The target is a MIP18 family-like domain-containing protein from Chloroflexota.

Target sequence: MTNSELTKTILDALHKVEHPSIAASLLDLGMVRGIEINEEGKVDLTLVIPFPAIPEQIRTHMINSLAQAAKAVGGEIVSVQVEVMNDEEKQTFMVKEQANWRG

Starting antibody Fv, numbered sequentially along each chain: VH: EVQLVESGGGLVKPGGSLRLSCAASGFTVSERFMNWVRQAPGKGLEWVGRIQPKKYGSPTDYAAPVKGRFTISRDDSKNTLYLQMNSLKSEDTAVYYCTTNDEDTDDKYNFAYWGQGTLVTVSS VL: QSVLTQPPSVSGAPGQRVTISCTGSSSSVRLFLAVYWYQQLPGTAPKLIIYGNDKRPSGVPDRFSASKSGPSASLAITGLQAEDEADYYCQSLFFGSSLLTVFGTGTKVTVL

A model of the two together, with the target as the first chain:
């Protein structure tokens, strides 16, 4: 598998990771940024959360889901930074949250 | 010893307003996750809303039926939590509890400590 | 509105085991990631008996236990005693732009 094929395969796998409560992927919700993938499939990324004090069980679940998705296709997440959404990111998240609400 | 004492309940007409207080002792309210939970007579528990610690900027969250009508605040100098209830409806009739988490756990979203509640009756 | 569904009642004789289910709707709880259980004796405030899915606070007997799988959680009471006659509520969280708390509909446990 070439470097560009491995990178695309890892990105595609990460794109399938769904939010635990919202019917959308973490990437589609804008909850992941700064994805960097090296030639060996080592992944650095930032998880972007809507507010600072999320439950540890939820944070851990999301990080583990991303890690498992990458591992399944030959990648490995080696660094996850956690940051809080800025106002623009949160507004976009809320619009997408509303659009995927099936109530 | 952690204690929570609610007050301010009473009879109010639909469309009216009421402010509940929760006097806290044994901990600092601005450092904990503080919640309001209500229970209509003979019914189940219903979460009303939450205010987070001052270090996170005191963000609030509300249940859908009360959003826009109820406001949670606190007075740190009095170690007291408030619930301002506006545009009251008959379905707001309930015993209102304030609650907080157990500081000794990593879990901030449990309701380990409860007051004894204050009754709000909304009736024409 | 988000709802966690519980059976309205369950019953058992002293010494028996009863279980209480707590099930999320597909629209509001996709996975139980943090589940809590409360006991409410008649005329009293609720008491926390399970947090973090399966952990007991100090002073809660080990005959109370809990588990979860996907959108479903369960509380078990073994060695049922008369003092266990109460209402029981599950609680979970909805994580979105806000963090919402959702209670179950409640289950009355009757000791025969």
């Amino acid at each position: 598998m070439t470097n560009s094929e491995l990178t695309k395969t890892i990105l595609d796998a990460l794109h399938k990771v769904e939010h635990p409560s919202i019917a959308a992927s973490l990437l589609d919700l804008g909850m992941v940024r700064g994805i960097e993938i090296n030639e060996e499939g080592k992944v650095d990324l930032t998880l972007v959360i809507p507010f600072p004090a999320i439950p540890e069980q939820i944070r851990t679940h999301m990080i583990n889901s991303l890690a498992q998705a990458a591992k399944a296709v030959g990648g490995e997440i080696v660094s996850v930074q956690v940051e809080v959404m800025n106002d623009e990111e949160k507004q976009t998240f809320m619009v997408k949250e509303q659009a995927n609400w099936r109530g | 010893e952690v204690q929570l004492v609610e007050s301010g309940g009473g009879l109010v007409k639909p469309g009216g307003s009421l402010r509940l207080s929760c006097a806290a002792s044994g901990f600092t309210v601005s450092e904990r996750f503080m919640n309001w939970v209500r229970q209509a007579p003979g019914k189940g528990l219903e979460w009303v809303g939450r205010i987070q610690p001052k270090k996170y900027g005191s963000p609030t969250d509300y249940a859908a039926p009360v959003k826009g009508r109820f406001t949670i605040s606190r007075d740190d100098s009095k170690n007291t939590l408030y619930l301002q209830m506006n545009s009251l409806k008959s379905e707001d009739t309930a015993v209102y509890y304030c609650t907080t988490n157990d500081e000794d756990t990593d879990d901030k979203y449990n309701f380990a400590y409860w007051g004894q509640g204050t009754l709000v009756t909304v009736s024409s | 509105q988000s709802v966690l569904t519980q059976p309205p009642s369950v019953s058992g004789a002293p010494g028996q085991r009863v279980t209480i289910s707590c099930t999320g709707s597909s629209s509001s709880v996709r996975l139980f990631l943090a589940v809590y259980w409360y006991q409410q004796l008649p005329g009293t405030a609720p008491k926390l008996i399970i947090y973090g899915n399966d952990k007991r606070p100090s002073g809660v007997p080990d005959r109370f236990s809990a588990s979860k799988s996907g959108p479903s959680a369960s509380l078990a009471i073994t060695g049922l005693q008369a003092e266990d006659e109460a209402d029981y509520y599950c609680q979970s969280l909805f994580f979105g732009s806000s963090l919402l708390t959702v209670f179950g509909t409640g289950t009355k446990v009757t000791v025969l």

All structures and binding outcomes here are computed, and none has been tested experimentally.

## Trial 1

Is heavy-chain Y56Q predicted to mature affinity? In the starting design, our first reference, this CDR-H2 tyrosine rests against target P52 and A53.

Result: No, predicted affinity stays about flat, and the reference is unchanged. The glutamine only grazes target A53, and heavy-chain D107 loses its hydrogen bond to target Q57. These contacts seem to contribute little.

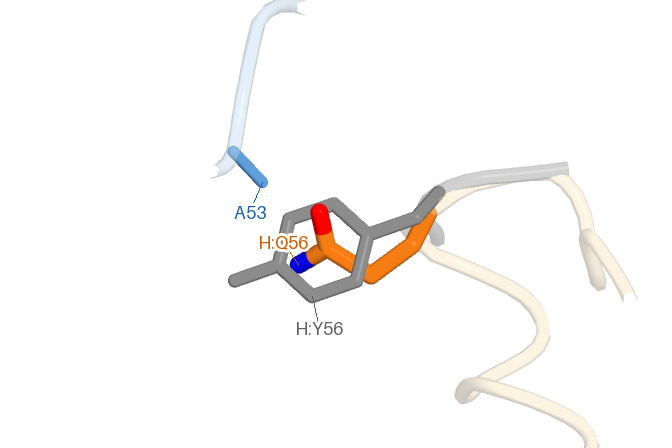
Heavy-chain Y56Q near target A53, with the old binder laid onto the new pose; in close-ups, old side chains are gray, new ones orange and target residues blue. In every panel, a dashed line is a polar contact in that particular model; some don't hold up in repeat predictions, and the text doesn't count them.

## Trial 2

Should heavy-chain Y109F be considered a predicted downgrade? This CDR-H3 tyrosine hydrogen-bonds to the backbone of target A53 and leans on target P55.

Result: No, it is a predicted upgrade and becomes the reference. The phenylalanine gives up the hydrogen bond but lies against target I54 and P55. This nonpolar patch probably suits a plain ring better than one carrying a hydroxyl.

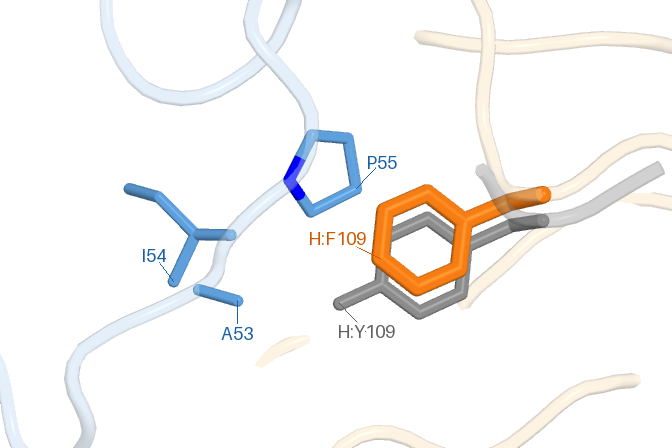
Heavy-chain Y109F with target A53, I54 and P55.

## Trial 3

Does light-chain L33I/F94Y improve modeled binding? L33, in CDR-L1, touches target P20, I58 and H61, while F94, in CDR-L3, touches target S21 and W101.

Result: Yes, modeled binding improves, and both mutations carry forward. The isoleucine keeps the leucine's partners and adds target Q57. The tyrosine keeps the ring contacts and hydrogen-bonds to target E97. Either addition could explain the gain.

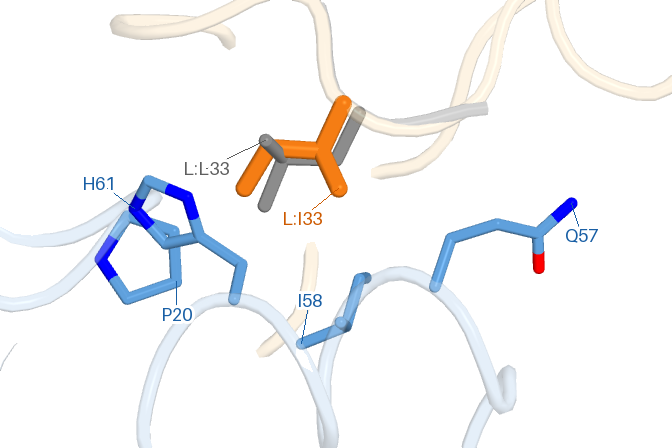
Light-chain L33I with target P20, Q57, I58 and H61.

## Trial 4

Does heavy-chain F33M with light-chain S27Q/I33A gain or lose predicted affinity? Heavy-chain F33 meets target A53. Light-chain S27 skims target S21, R102 and G103, and I33 nestles against target P20, Q57, I58 and H61.

Result: It loses a great deal of predicted affinity, so the reference stays. The methionine shifts to target P55 and the glutamine reaches target S21, I22 and A23, but the alanine makes no lasting contact. Heavy-chain D107 also loses its bond to target Q57. Removing the isoleucine's nonpolar bulk is a plausible cause, though it is not isolated.

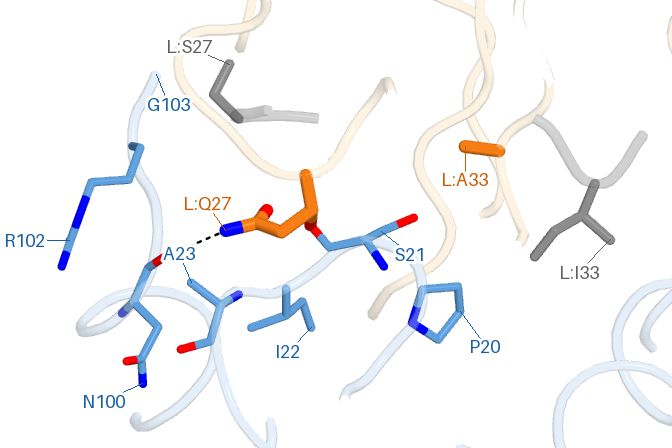
Light-chain S27Q/I33A with target P20, S21, I22, A23, N100, R102 and G103.

## Trial 5

Good or bad for predicted binding: light-chain L31I/G96R/S97L? L31 shares a backbone hydrogen bond with target P20. G96 lies lightly against target I22, P50, F51, F93 and E97. S97 touches target F93 and bonds to E97, including through the backbone.

Result: Very bad in the model, and none is kept. The arginine forms a salt bridge with target E97, and the leucine meets target K90, F93 and M94. However, the hydrogen bonds from light-chain positions 31, 94 and 97 disappear. Larger side chains may disrupt the close fit of CDR-L3.

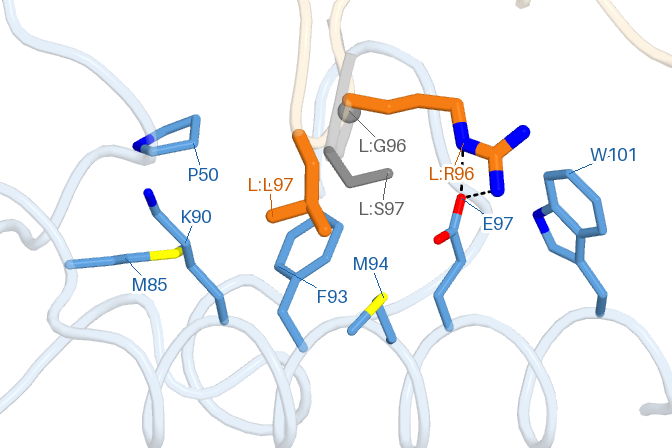
Light-chain G96R/S97L with target P50, M85, K90, F93, M94, E97 and W101.

## Trial 6

Would heavy-chain Q52L be expected to mature affinity? This CDR-H2 glutamine only brushes target A53.

Result: No, it erodes predicted affinity and is dropped. The leucine is equally peripheral. Heavy-chain F33 loses target A53 while light-chain S27 gains target R102, but these shifts do not clearly explain the decline.

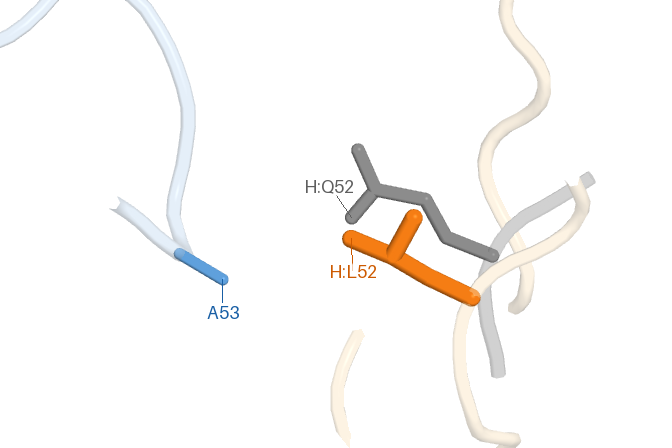
Heavy-chain Q52L with target A53.

## Trial 7

Is light-chain S28N/A34V/S98Q a predicted step down from the reference? S28 and S98 have only faint contact with target S21 and F51, respectively, and A34 sits against target Q57.

Result: No, it is a predicted step up, and all three carry forward. The asparagine lies against target W101 and R102 and hydrogen-bonds to the R102 backbone, while the other two positions keep similar contacts. This hold on the target's C-terminal tail is the likeliest reason, although the mutations are only tested together.

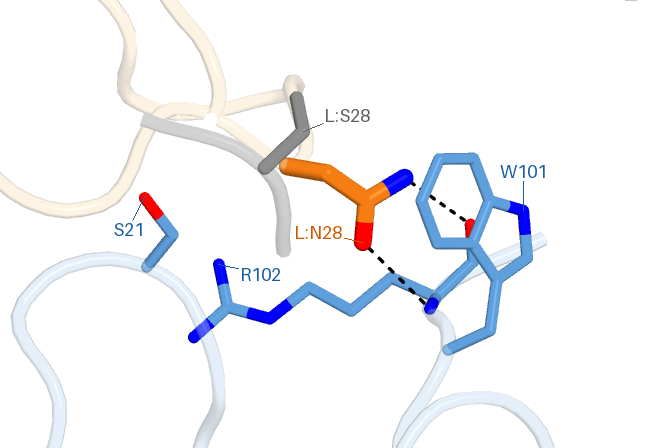
Light-chain S28N with target S21, W101 and R102.

## Trial 8

Does heavy-chain F109I with light-chain L31Q/L93F improve predicted binding? Heavy-chain F109 and light-chain L93 both touch target P55, and light-chain L31 now only skims target P20 and H61.

Result: No, it is a predicted regression, and the reference holds. The isoleucine touches target P55 and Q57, and the glutamine makes a backbone bond with target P20. But light-chain F93 leaves P55, and heavy-chain F33, heavy-chain Y56 and light-chain V34 lose target A53, P52 and Q57, respectively. The fit along this stretch appears to loosen.

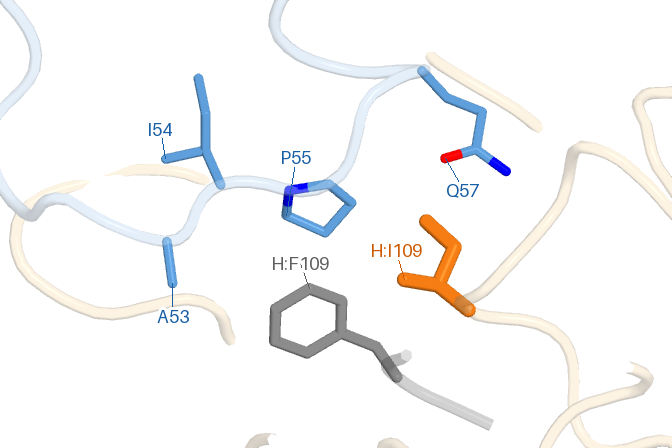
Heavy-chain F109I with target A53, I54, P55 and Q57.

## Trial 9

Is light-chain I33V/L93Y/G96S expected to gain or lose affinity? I33 spans target P20, Q57, I58 and H61, L93 meets target P55, and G96 sits loosely near target E97 and its neighbors.

Result: It loses predicted affinity and is set aside. The shorter valine misses target P20, while the tyrosine retains P55. The serine bonds to target E97, but light-chain Y94 loses that partner, and light-chain R30 loses its bond to the target I22 backbone. These losses may outweigh the packing gained at target I49, A53 and P55.

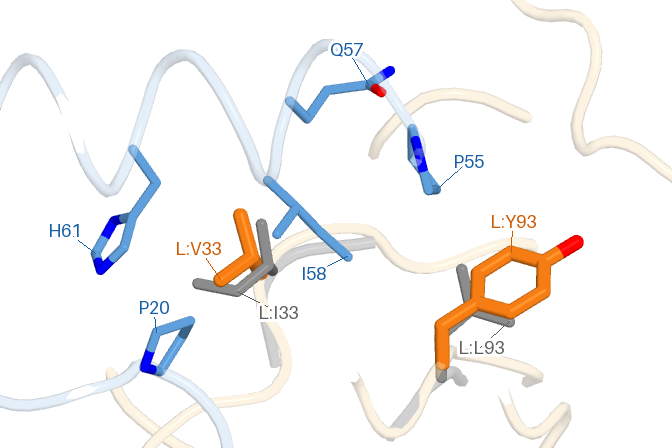
Light-chain I33V/L93Y with target P20, P55, Q57, I58 and H61.

## Trial 10

Good or bad for modeled binding: light-chain I33R? The isoleucine fits among target P20, Q57, I58 and H61.

Result: Bad, by the prediction, so isoleucine stays. The arginine keeps target I58 and hydrogen-bonds to H61 but gives up P20 and Q57, and light-chain N28 loses target W101. A compact hydrophobic side chain apparently fills this site better than a long, charged one.

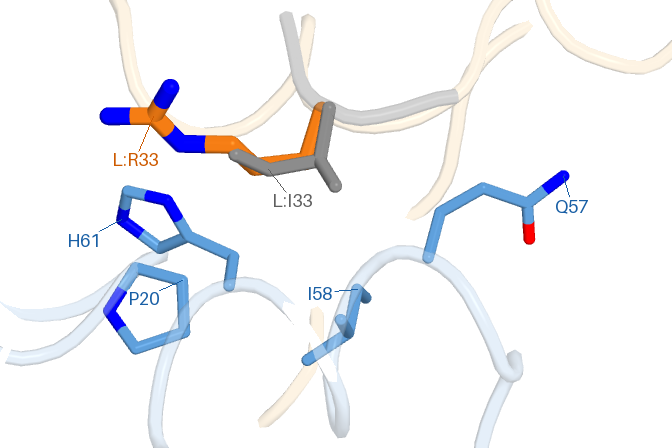
Light-chain I33R with target P20, Q57, I58 and H61.

## Trial 11

Would light-chain R30H/G52A/F95L count as affinity-maturing in the model? R30 forms a salt bridge with target E18, bonds to the H19 and I22 backbones, and lies along S21 to A23 and the like-charged R102. G52 grazes target Q57. F95 is surrounded by target H19, M31, P50, F51, I54, I58 and M62, with a backbone bond to S21.

Result: No, predicted affinity falls, and the reference remains. The histidine loses the arginine's network, and the alanine changes little. The leucine makes a backbone bond to target H19 but packs against only F51, I54 and I58. The lost polar bonds and the underfilled pocket could each be responsible.

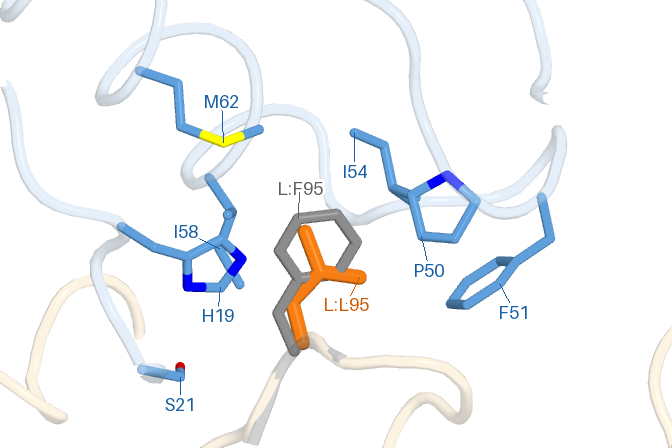
Light-chain F95L with target H19, S21, P50, F51, I54, I58 and M62.

## Trial 12

Should light-chain I33R/S97A be read as a predicted downgrade? I33 contacts target P20, Q57, I58 and H61. S97 touches target F93 and M94 and bonds to E97 through both hydroxyl and backbone.

Result: Yes, it is a predicted downgrade and is not kept. The arginine again misses target P20 and Q57. The alanine retains target F93 and the backbone bond but loses M94 and the hydroxyl bond. Since I33R is unfavorable alone, the alanine's own effect is unclear.

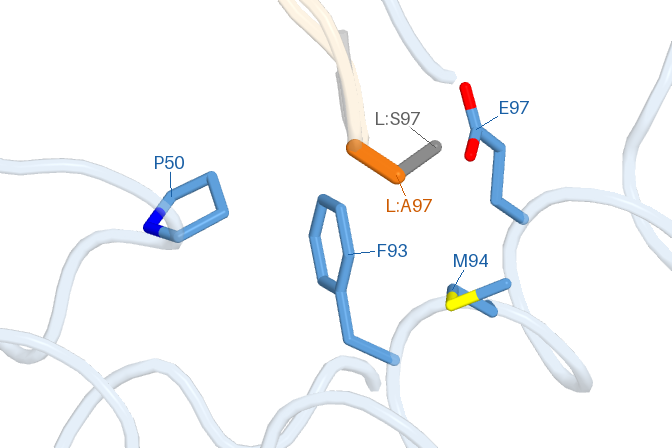
Light-chain S97A with target P50, F93, M94 and E97.

## Trial 13

Does light-chain N28I/L31S/G96S improve computed binding? N28 holds target W101 and R102, L31 skims target P20 and H61, and G96 lies near target E97.

Result: No, it is a large predicted regression, leaving the reference in place. The isoleucine has no stable target contact, and S31 remains marginal. As in trial 9, S96 bonds to target E97 while light-chain Y94 and R30 lose their bonds to target E97 and I22. A serine here may disturb its neighbors, compounding the loss of the asparagine.

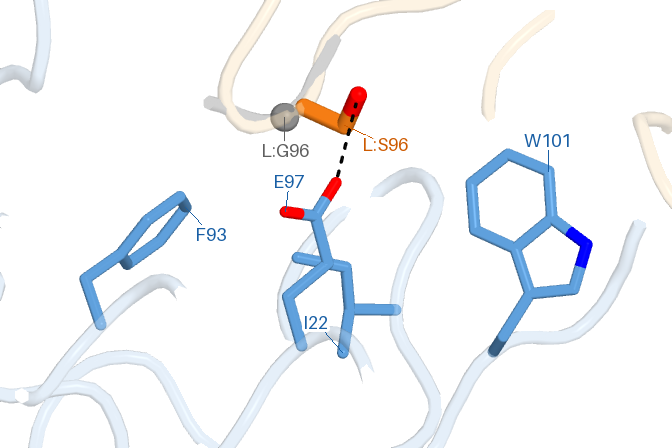
Light-chain G96S with target I22, F93, E97 and W101.

## Trial 14

Does heavy-chain Y56V with light-chain S27R/S97G gain or lose modeled affinity? Heavy-chain Y56 covers target P52 and A53. Light-chain S27 brushes target R102, and S97 engages target F93, M94 and E97.

Result: It loses modeled affinity and is discarded. The valine only grazes target P52, and the glycine keeps just the backbone bond to target E97. The arginine reaches target R102 and G103, while light-chain N28 loses its packing against R102. Since Y56Q is tolerated, the light-chain mutations are the likelier causes.

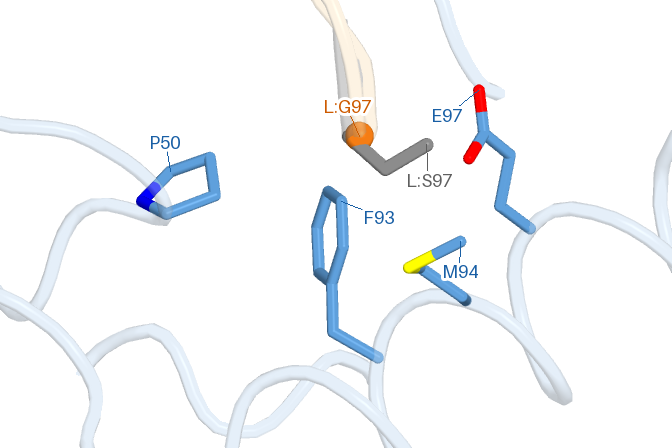
Light-chain S97G with target P50, F93, M94 and E97.

## Trial 15

Good or bad for predicted binding: heavy-chain F109L with light-chain S27R? F109 rests on target P55, and S27 lies at the edge of target R102.

Result: Very bad in the model, so neither is kept. The leucine still meets target P55, but the arginine finds no steady partner. Light-chain N28 loses its bond to target R102, and light-chain L93 and Y94 lose packing against target P55 and E97. Losing the ring and placing a positive charge near R102 may both contribute.

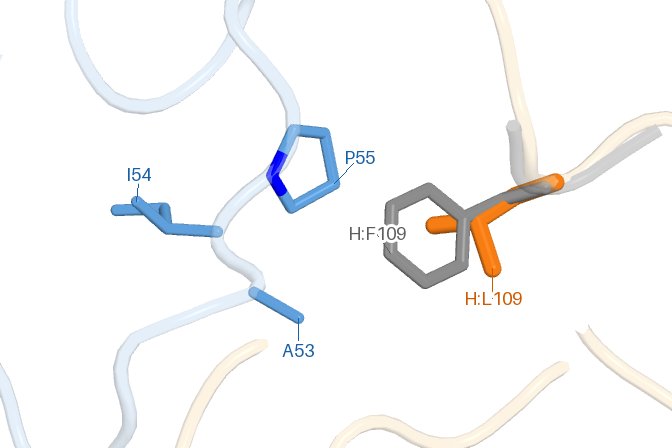
Heavy-chain F109L with target A53, I54 and P55.

## What does this target want from a binder?

The best design comes from trial 7 and carries heavy-chain Y109F with light-chain S28N/L33I/A34V/F94Y/S98Q. It is predicted to bind far better than the start, with a confidently modeled interface.

Final sequence: VH: EVQLVESGGGLVKPGGSLRLSCAASGFTVSERFMNWVRQAPGKGLEWVGRIQPKKYGSPTDYAAPVKGRFTISRDDSKNTLYLQMNSLKSEDTAVYYCTTNDEDTDDKFNFAYWGQGTLVTVSS VL: QSVLTQPPSVSGAPGQRVTISCTGSSSNVRLFIVVYWYQQLPGTAPKLIIYGNDKRPSGVPDRFSASKSGPSASLAITGLQAEDEADYYCQSLYFGSQLLTVFGTGTKVTVL

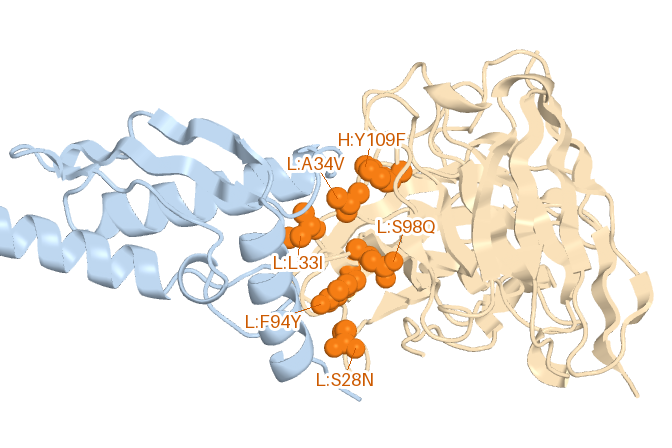
The final complex, with the target pale blue, the binder pale orange and side chains that differ from the start as orange spheres.

The predictions favor an interface carried mainly by the light chain. Light-chain F95 fills a largely hydrophobic pocket, and I33 supplies branched, nonpolar bulk between target P20 and the helix bearing I58 and H61. Around them, light-chain R30 pairs with target E18 and nearby backbone, N28 bonds to the target R102 backbone, and Y94 and S97 offer hydroxyls to target E97. Target P55 is best met by nonpolar groups: heavy-chain F109 and light-chain L93 and L99. Heavy-chain position 56 tolerates glutamine.

The predictions disfavor arginine at light-chain position 33 and leucine at heavy-chain position 52. On evidence from combined mutations only, they also argue against shrinking light-chain I33 or F95, replacing light-chain N28, R30, G96 or S97, putting arginine at light-chain position 27, and removing the ring from heavy-chain position 109. A new hydrogen bond or salt bridge is no guarantee of a predicted gain when existing contacts are lost along the way.